# Side chains at the interface of a ClpS minibinder

A leucine in a loop of the target, flanked by polar backbone groups, offers a binder both a greasy surface and nearby hydrogen-bond partners. The target is the ATP-dependent Clp protease adapter protein ClpS from Verrucomicrobiota, and the binder is an 83-residue miniprotein that meets it mainly through two helices.

Target sequence: MTTETAQAPVVAANPHVSPSPQSATELRFEGMWRVVVLNDPVNLMSYVVMVFKKVFGFDEQTARKRMLEVHEQGRSIVWSGQREKAEAYVFTLQQWHLTAVLEPDETH

Starting binder: RTLREAVDEVIDFIRYYRRFPPSDDDAVRFFEDVYLLLRYVLERDSDPEAIRRLDRELEEALPNFPPRVRRVIRRVIRLLRNA

A model of the two together, with the target as the first chain:
């Protein structure tokens, strides 16, 4: 059969051959995901504000609020949504030298 | 965000690092982040006094850092002098 290749795939590259249905696994595929920035001893507060404005388009007041959450609470949820977009945001924040992680959103 | 606030924060970190030196890699990253921040802020704000203060602090701090870090600090100084 010749359609291409669509199927041969890369199916062998499947990162999880047989996932267990657990909350965390289920949320990874279907639920919402959070982009979380963590405090980092090297972070300049002004630099974090700049990154938040450039990456998320926040205005100054919002960027400062999220930065203060990082500084005062150790972490801030800066974006929430579909997993693929959340992963891209984490990667982008890491390229700006921020400590960013992905978490499943457990809100129903 | 004003240039003066950014400069004050950078100077506070430089003074902290003199007392509690970071690893070489952390120092390089810090001054690279300073460079990017200052490029952003200098396009949006002008404060010649803040620029002179930071220039002076960076020059005074140079001998406290190893060669890899000094190279990045000199890039920051050049940025300030061309502002």
């Amino acid at each position: 059969m010749t359609t291409e290749t669509a199927q041969a795939p890369v199916v062998a590259a499947n990162p999880h051959v047989s996932p267990s249905p657990q909350s965390a696994t289920e949320l990874r595929f279907e639920g919402m995901w959070r982009v979380v920035v963590l405090n980092d001893p090297v972070n300049l507060m002004s630099y974090v504000v700049m990154v938040f404005k450039k990456v998320f388009g926040f205005d100054e007041q919002t960027a400062r609020k999220r930065m203060l959450e990082v500084h005062e609470q150790g972490r801030s949820i800066v974006w929430s949504g579909q997993r693929e977009k959340a992963e891209a945001y984490v990667f982008t924040l890491q390229q700006w030298h921020l400590t960013a992680v992905l978490e499943p959103d457990e809100t129903h | 965000r004003t240039l003066r606030e950014a400069v004050d924060e950078v100077i506070d970190f430089i003074r902290y690092y003199r007392r509690f030196p970071p690893s070489d890699d952390d120092a390089v990253r810090f001054f690279e982040d300073v460079y990017l921040l200052l490029r952003y802020v200098l396009e949006r704000d002008s404060d010649p006094e803040a620029i002179r203060r930071l220039d002076r602090e960076l020059e005074e701090a140079l001998p406290n850092f190893p060669p890899r870090v000094r190279r990045v600090i000199r890039r920051v100084i050049r940025l300030l002098r061309n502002a």

All structures here are computed, and every verdict on binding comes from a prediction, not a measurement. Each step makes one mutation in the template, meaning the best binder so far.

## Step 1: L37W

Binder L37, in helix 2, rests against target S46, Y47 and M50. What does tryptophan do here?

The variant comes out far behind in the prediction. It has no reliable placement on the target, perhaps because the double ring is too bulky.

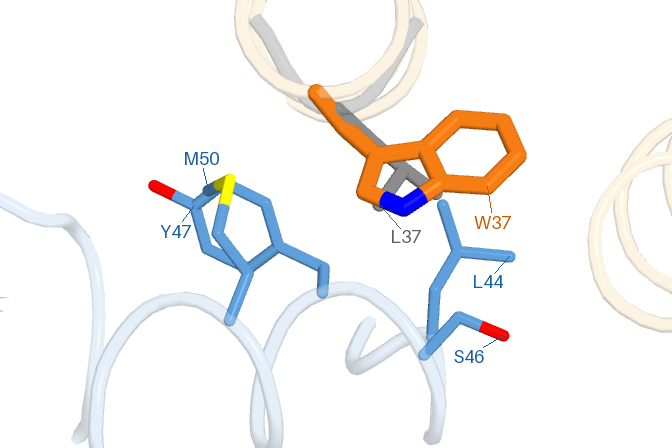
L37W overlaid on the template's pose, with the old side chain gray, the new one orange, and target L44, S46, Y47 and M50 blue. Throughout, dashed lines are the polar contacts of just the one model drawn; the text follows the consensus of the predictions, so the two can differ.

## Step 2: Y17N

Binder Y17, in helix 1, only grazes target V42. How does asparagine compare?

The predicted effect is strongly negative, and the binding mode becomes uncertain. So faint a contact does not explain this; the ring may support the binder's own structure.

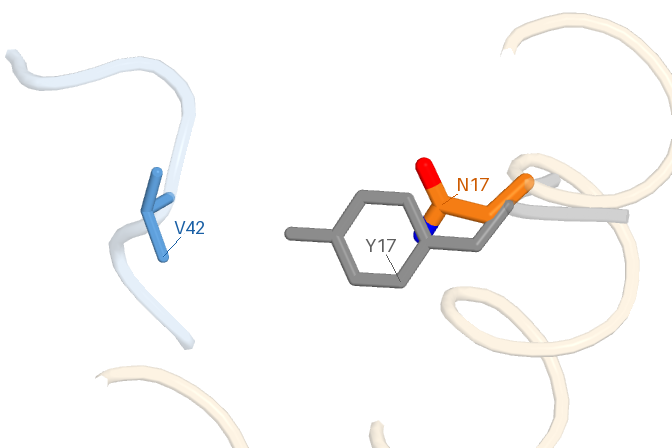
Y17N overlaid on the template's pose, near target V42.

## Step 3: L37A

What happens when alanine replaces binder L37 against target S46, Y47 and M50?

This mutation falls far behind in the prediction, with no convincing complex. Alanine probably leaves too much of the nonpolar patch uncovered.

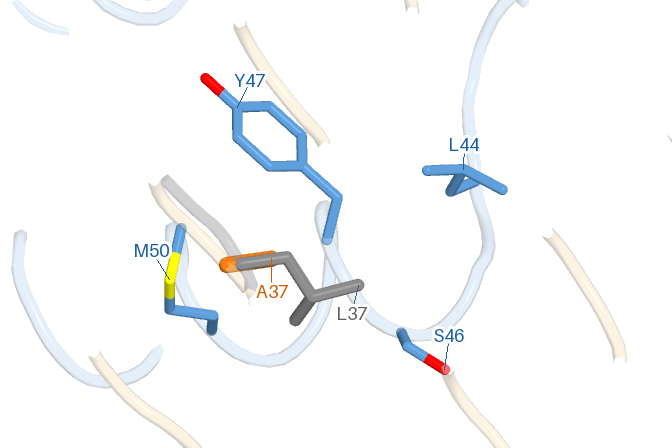
L37A overlaid on the template's pose, with target L44, S46, Y47 and M50.

## Step 4: R29T

Binder R29, in helix 2, forms a salt bridge with target D40, leans on target H97 and hydrogen-bonds to its backbone. How does threonine fare?

It has a large negative predicted effect. No dependable pose emerges, plausibly because threonine lacks both the reach and the charge for these partners.

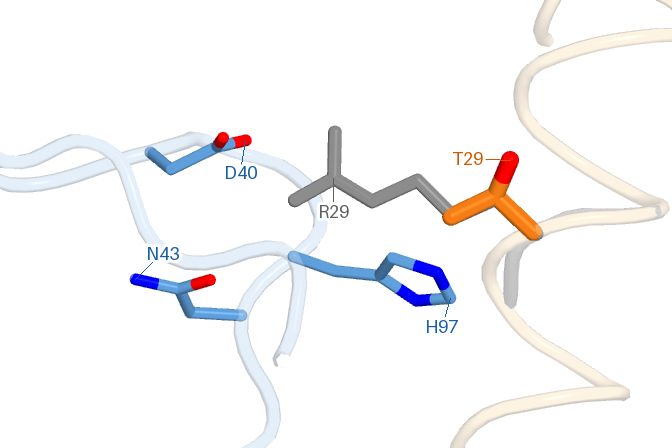
R29T overlaid on the template's pose, with target D40, N43 and H97.

## Step 5: E9I

Binder E9, in helix 1, touches target L44 and M45 and hydrogen-bonds to the backbone of M45 and S46 and to the S46 side chain. What does isoleucine change?

The design lands far behind in the prediction. It docks differently, with I9 against target V42, L44, Y47 and H97, suggesting that glutamate's hydrogen bonds set the original orientation.

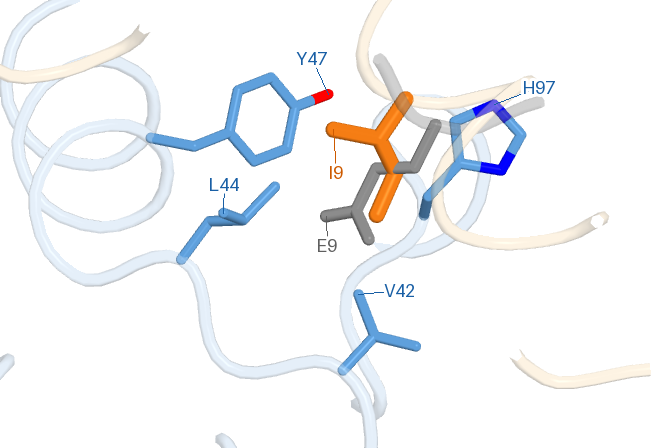
E9I with the old binder overlaid on the new pose, beside target V42, L44, Y47 and H97.

## Step 6: D33H

Binder D33, in helix 2, lies against target Y47 and hydrogen-bonds to target H97. What follows from putting histidine there?

The two come out about level in the prediction, so the template keeps aspartate. H33 touches both residues and bonds to the H97 backbone, while binder R29 loses its H97 contacts. The gain and loss may cancel.

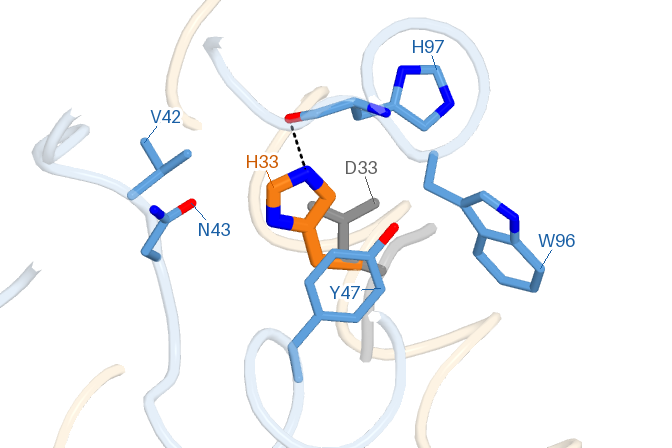
D33H among target V42, N43, Y47, W96 and H97.

## Step 7: V10I

Binder V10, in helix 1, sits against target L44. What does the extra carbon of isoleucine do?

The variant comes out ahead in the prediction, and V10I joins the template. I10 only brushes L44, so direct contact does not explain the gain. Elsewhere, binder E5 gains a salt bridge to target R64, binder D33 gains a hydrogen bond to target Y47, and binder F30 leaves target V42. The helices may settle a little differently.

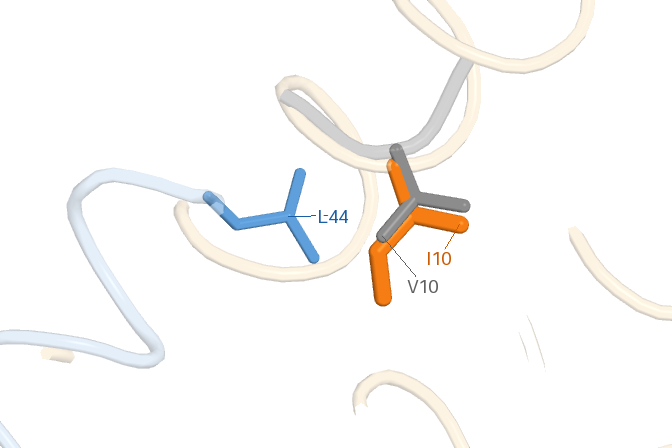
V10I beside target L44.

## Step 8: D33A

Binder D33 now touches and hydrogen-bonds to target Y47 and H97. How does alanine perform?

The predicted effect is large and negative. A33 retains only a nonpolar contact with Y47, and binder E5 loses its bridge to target R64. The missing hydrogen bonds are the likely cause.

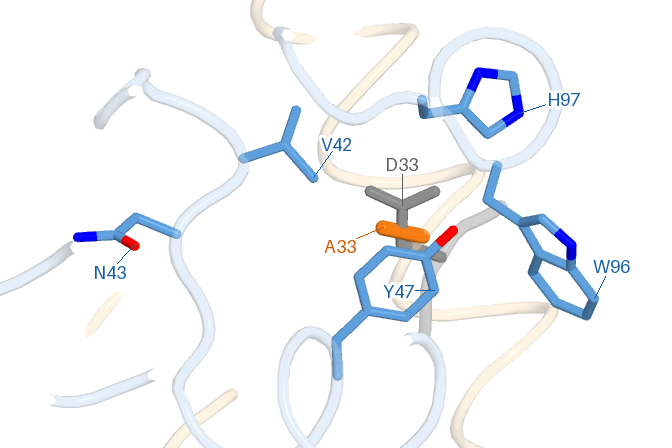
D33A among target V42, N43, Y47, W96 and H97.

## Step 9: E32L

Binder E32, in helix 2, just reaches target H97. What if it becomes leucine?

The prediction is essentially unchanged, and E32 stays. L32 makes no lasting target contact. The bridge from binder E5 to target R64 disappears here too, which suggests it contributes little.

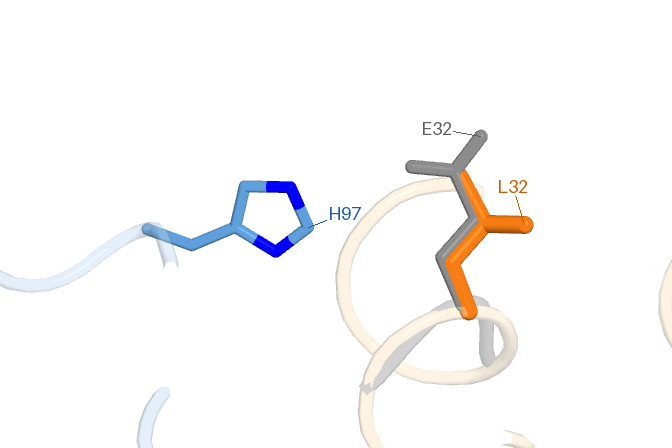
E32L near target H97.

## Step 10: R29S

Binder R29 pairs with target D40, lies against target V42 and H97, and bonds to the H97 backbone. What is the effect of serine?

Serine puts the design far behind in the prediction. S29 has no stable target contact, binder D33 loses its bond to target Y47, and binder E5 its salt bridge. As with threonine, a short neutral side chain seems unable to span the gap.

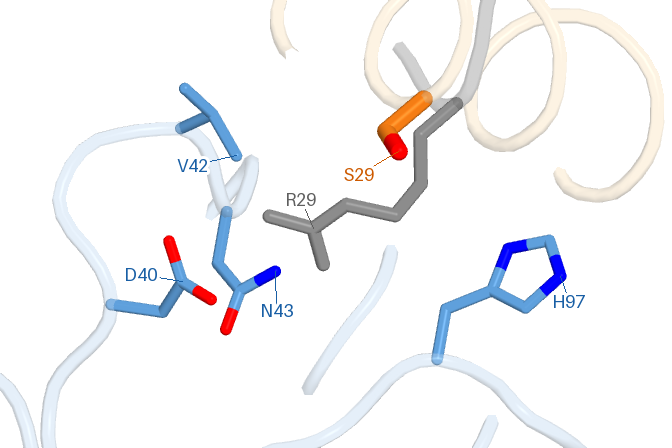
R29S with target D40, V42, N43 and H97.

## Step 11: R1M

Binder R1, in the N-terminal loop, rests on target E60. How does methionine behave there?

The predicted effect is positive, and R1M is carried forward alongside V10I. M1 lies across target S46, V49 and M50, and its backbone hydrogen-bonds to E60. A flexible nonpolar chain probably suits this patch, and removing a positive charge near target R64 may also help.

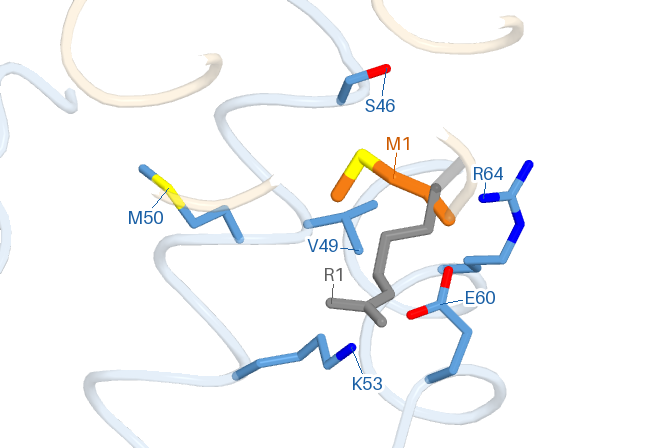
R1M with target S46, V49, M50, K53, E60 and R64.

## Step 12: L37E

Binder L37 still covers target S46, Y47 and M50. What comes of glutamate in its place?

The variant finishes far behind in the prediction, without a trustworthy pose. Burying a charge against this largely nonpolar surface is probably costly.

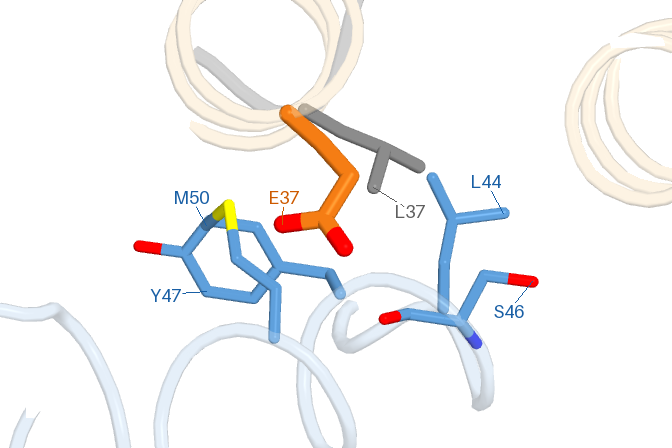
L37E overlaid on the template's pose, with target L44, S46, Y47 and M50.

## Step 13: D33W

In this template, binder D33 touches target Y47 and H97 and hydrogen-bonds to H97. How does tryptophan compare?

Its predicted effect is strongly negative. W33 spreads over target V42, L44, Y47, H97 and L98, and binder F13, F30 and L37 gain contacts. However, the hydrogen bond to H97 is gone, binder R29 no longer leans on H97, and binder Y40 loses its bond to target K53. Extra packing apparently cannot replace the polar fit.

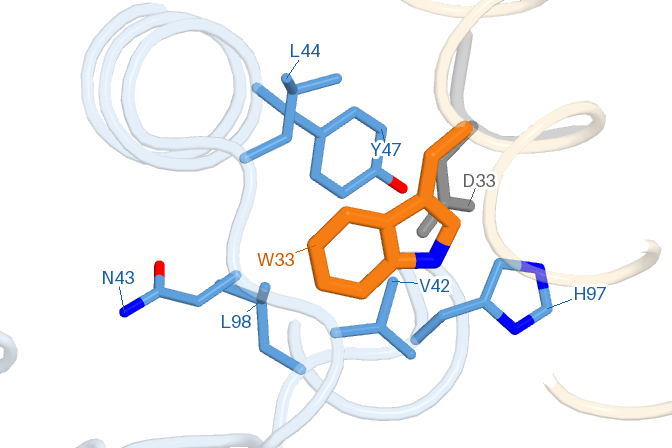
D33W among target V42, N43, L44, Y47, H97 and L98.

## Step 14: E9I

Binder E9 still touches target L44 and M45 and bonds to M45 and S46. What does isoleucine do with V10I and R1M present?

Again the design comes out far behind in the prediction, this time with no settled pose. Isoleucine's side chain cannot hydrogen-bond, which likely explains both results.

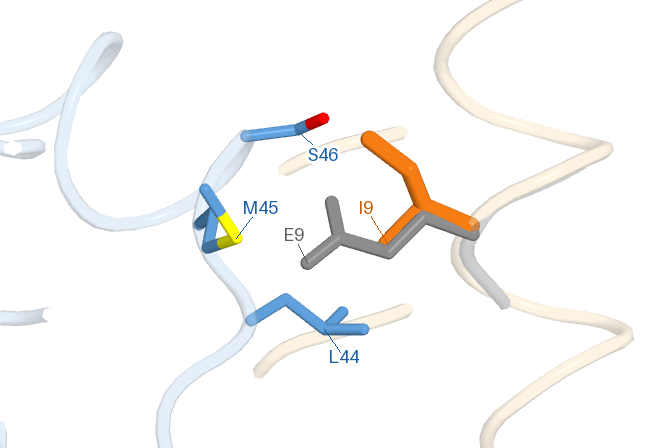
E9I overlaid on the template's pose, with target L44, M45 and S46.

## Step 15: E9Y

What if tyrosine takes the place of binder E9 at target L44, M45 and S46?

A large negative predicted effect follows, and the binder cannot be placed reliably. A hydroxyl on a bulky ring presumably cannot reproduce the carboxylate's bonding geometry.

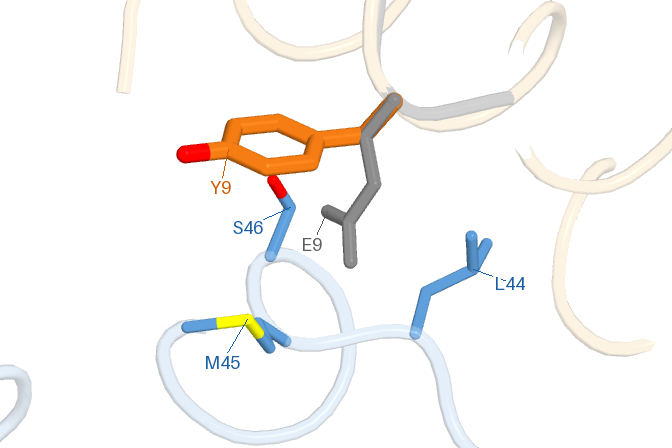
E9Y overlaid on the template's pose, with target L44, M45 and S46.

## Step 16: D33A

Binder D33 contacts target Y47 and bonds to target H97. How does alanine fare now that the template includes R1M?

It remains far behind in the prediction. A33 touches only Y47, and binder R29 stops leaning on H97. Of the replacements here, only histidine keeps a hydrogen bond to H97 and only histidine stays level, suggesting that this bond matters.

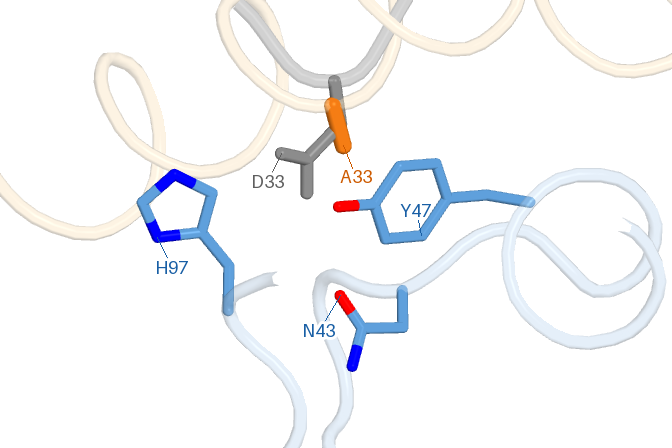
D33A with target N43, Y47 and H97.

## Step 17: F13R

Binder F13, in helix 1, presses against target L44. What does arginine bring?

The variant is neither clearly ahead nor behind in the prediction, so F13 stays. R13 still touches L44 and hydrogen-bonds to the backbone of target P41, V42 and N43, while binder R29 loses its packing against target H97. The cost of partly burying a charge may offset the new bonds.

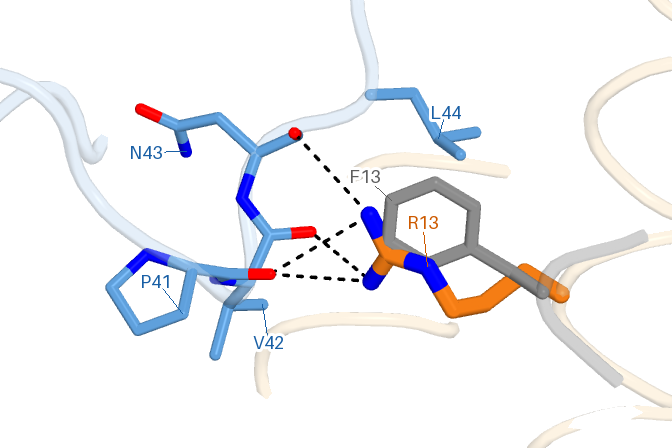
F13R beside target P41, V42, N43 and L44.

## The resulting design and what ClpS wants

The best design carries V10I and R1M. It comes out far ahead of the start in the prediction, with a confidently modelled interface.

Final binder: MTLREAVDEIIDFIRYYRRFPPSDDDAVRFFEDVYLLLRYVLERDSDPEAIRRLDRELEEALPNFPPRVRRVIRRVIRLLRNA

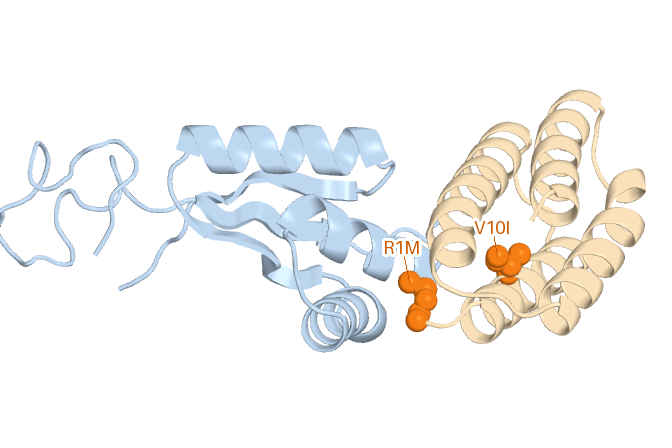
The final complex, with the target pale blue, the binder pale orange, and the side chains changed by R1M and V10I as orange spheres.

The predictions favor polar anchors on both binder helices: glutamate at position 9 for the backbone of target M45 and S46, arginine at 29 for target D40, and aspartate or histidine at 33 to hydrogen-bond with target H97.

Around these, they favor nonpolar side chains of fitting size: leucine at binder position 37 against target Y47 and M50, methionine at 1 over target V49 and M50, and isoleucine at 10 beside target L44. Binder Y17 appears worth keeping despite its faint contact, whereas position 13 accepts arginine and position 32 accepts leucine.

The predictions argue against shortening binder R29, giving up the hydrogen bonds of binder E9 or D33 even for more packing, and making binder position 37 tiny, bulky or negatively charged.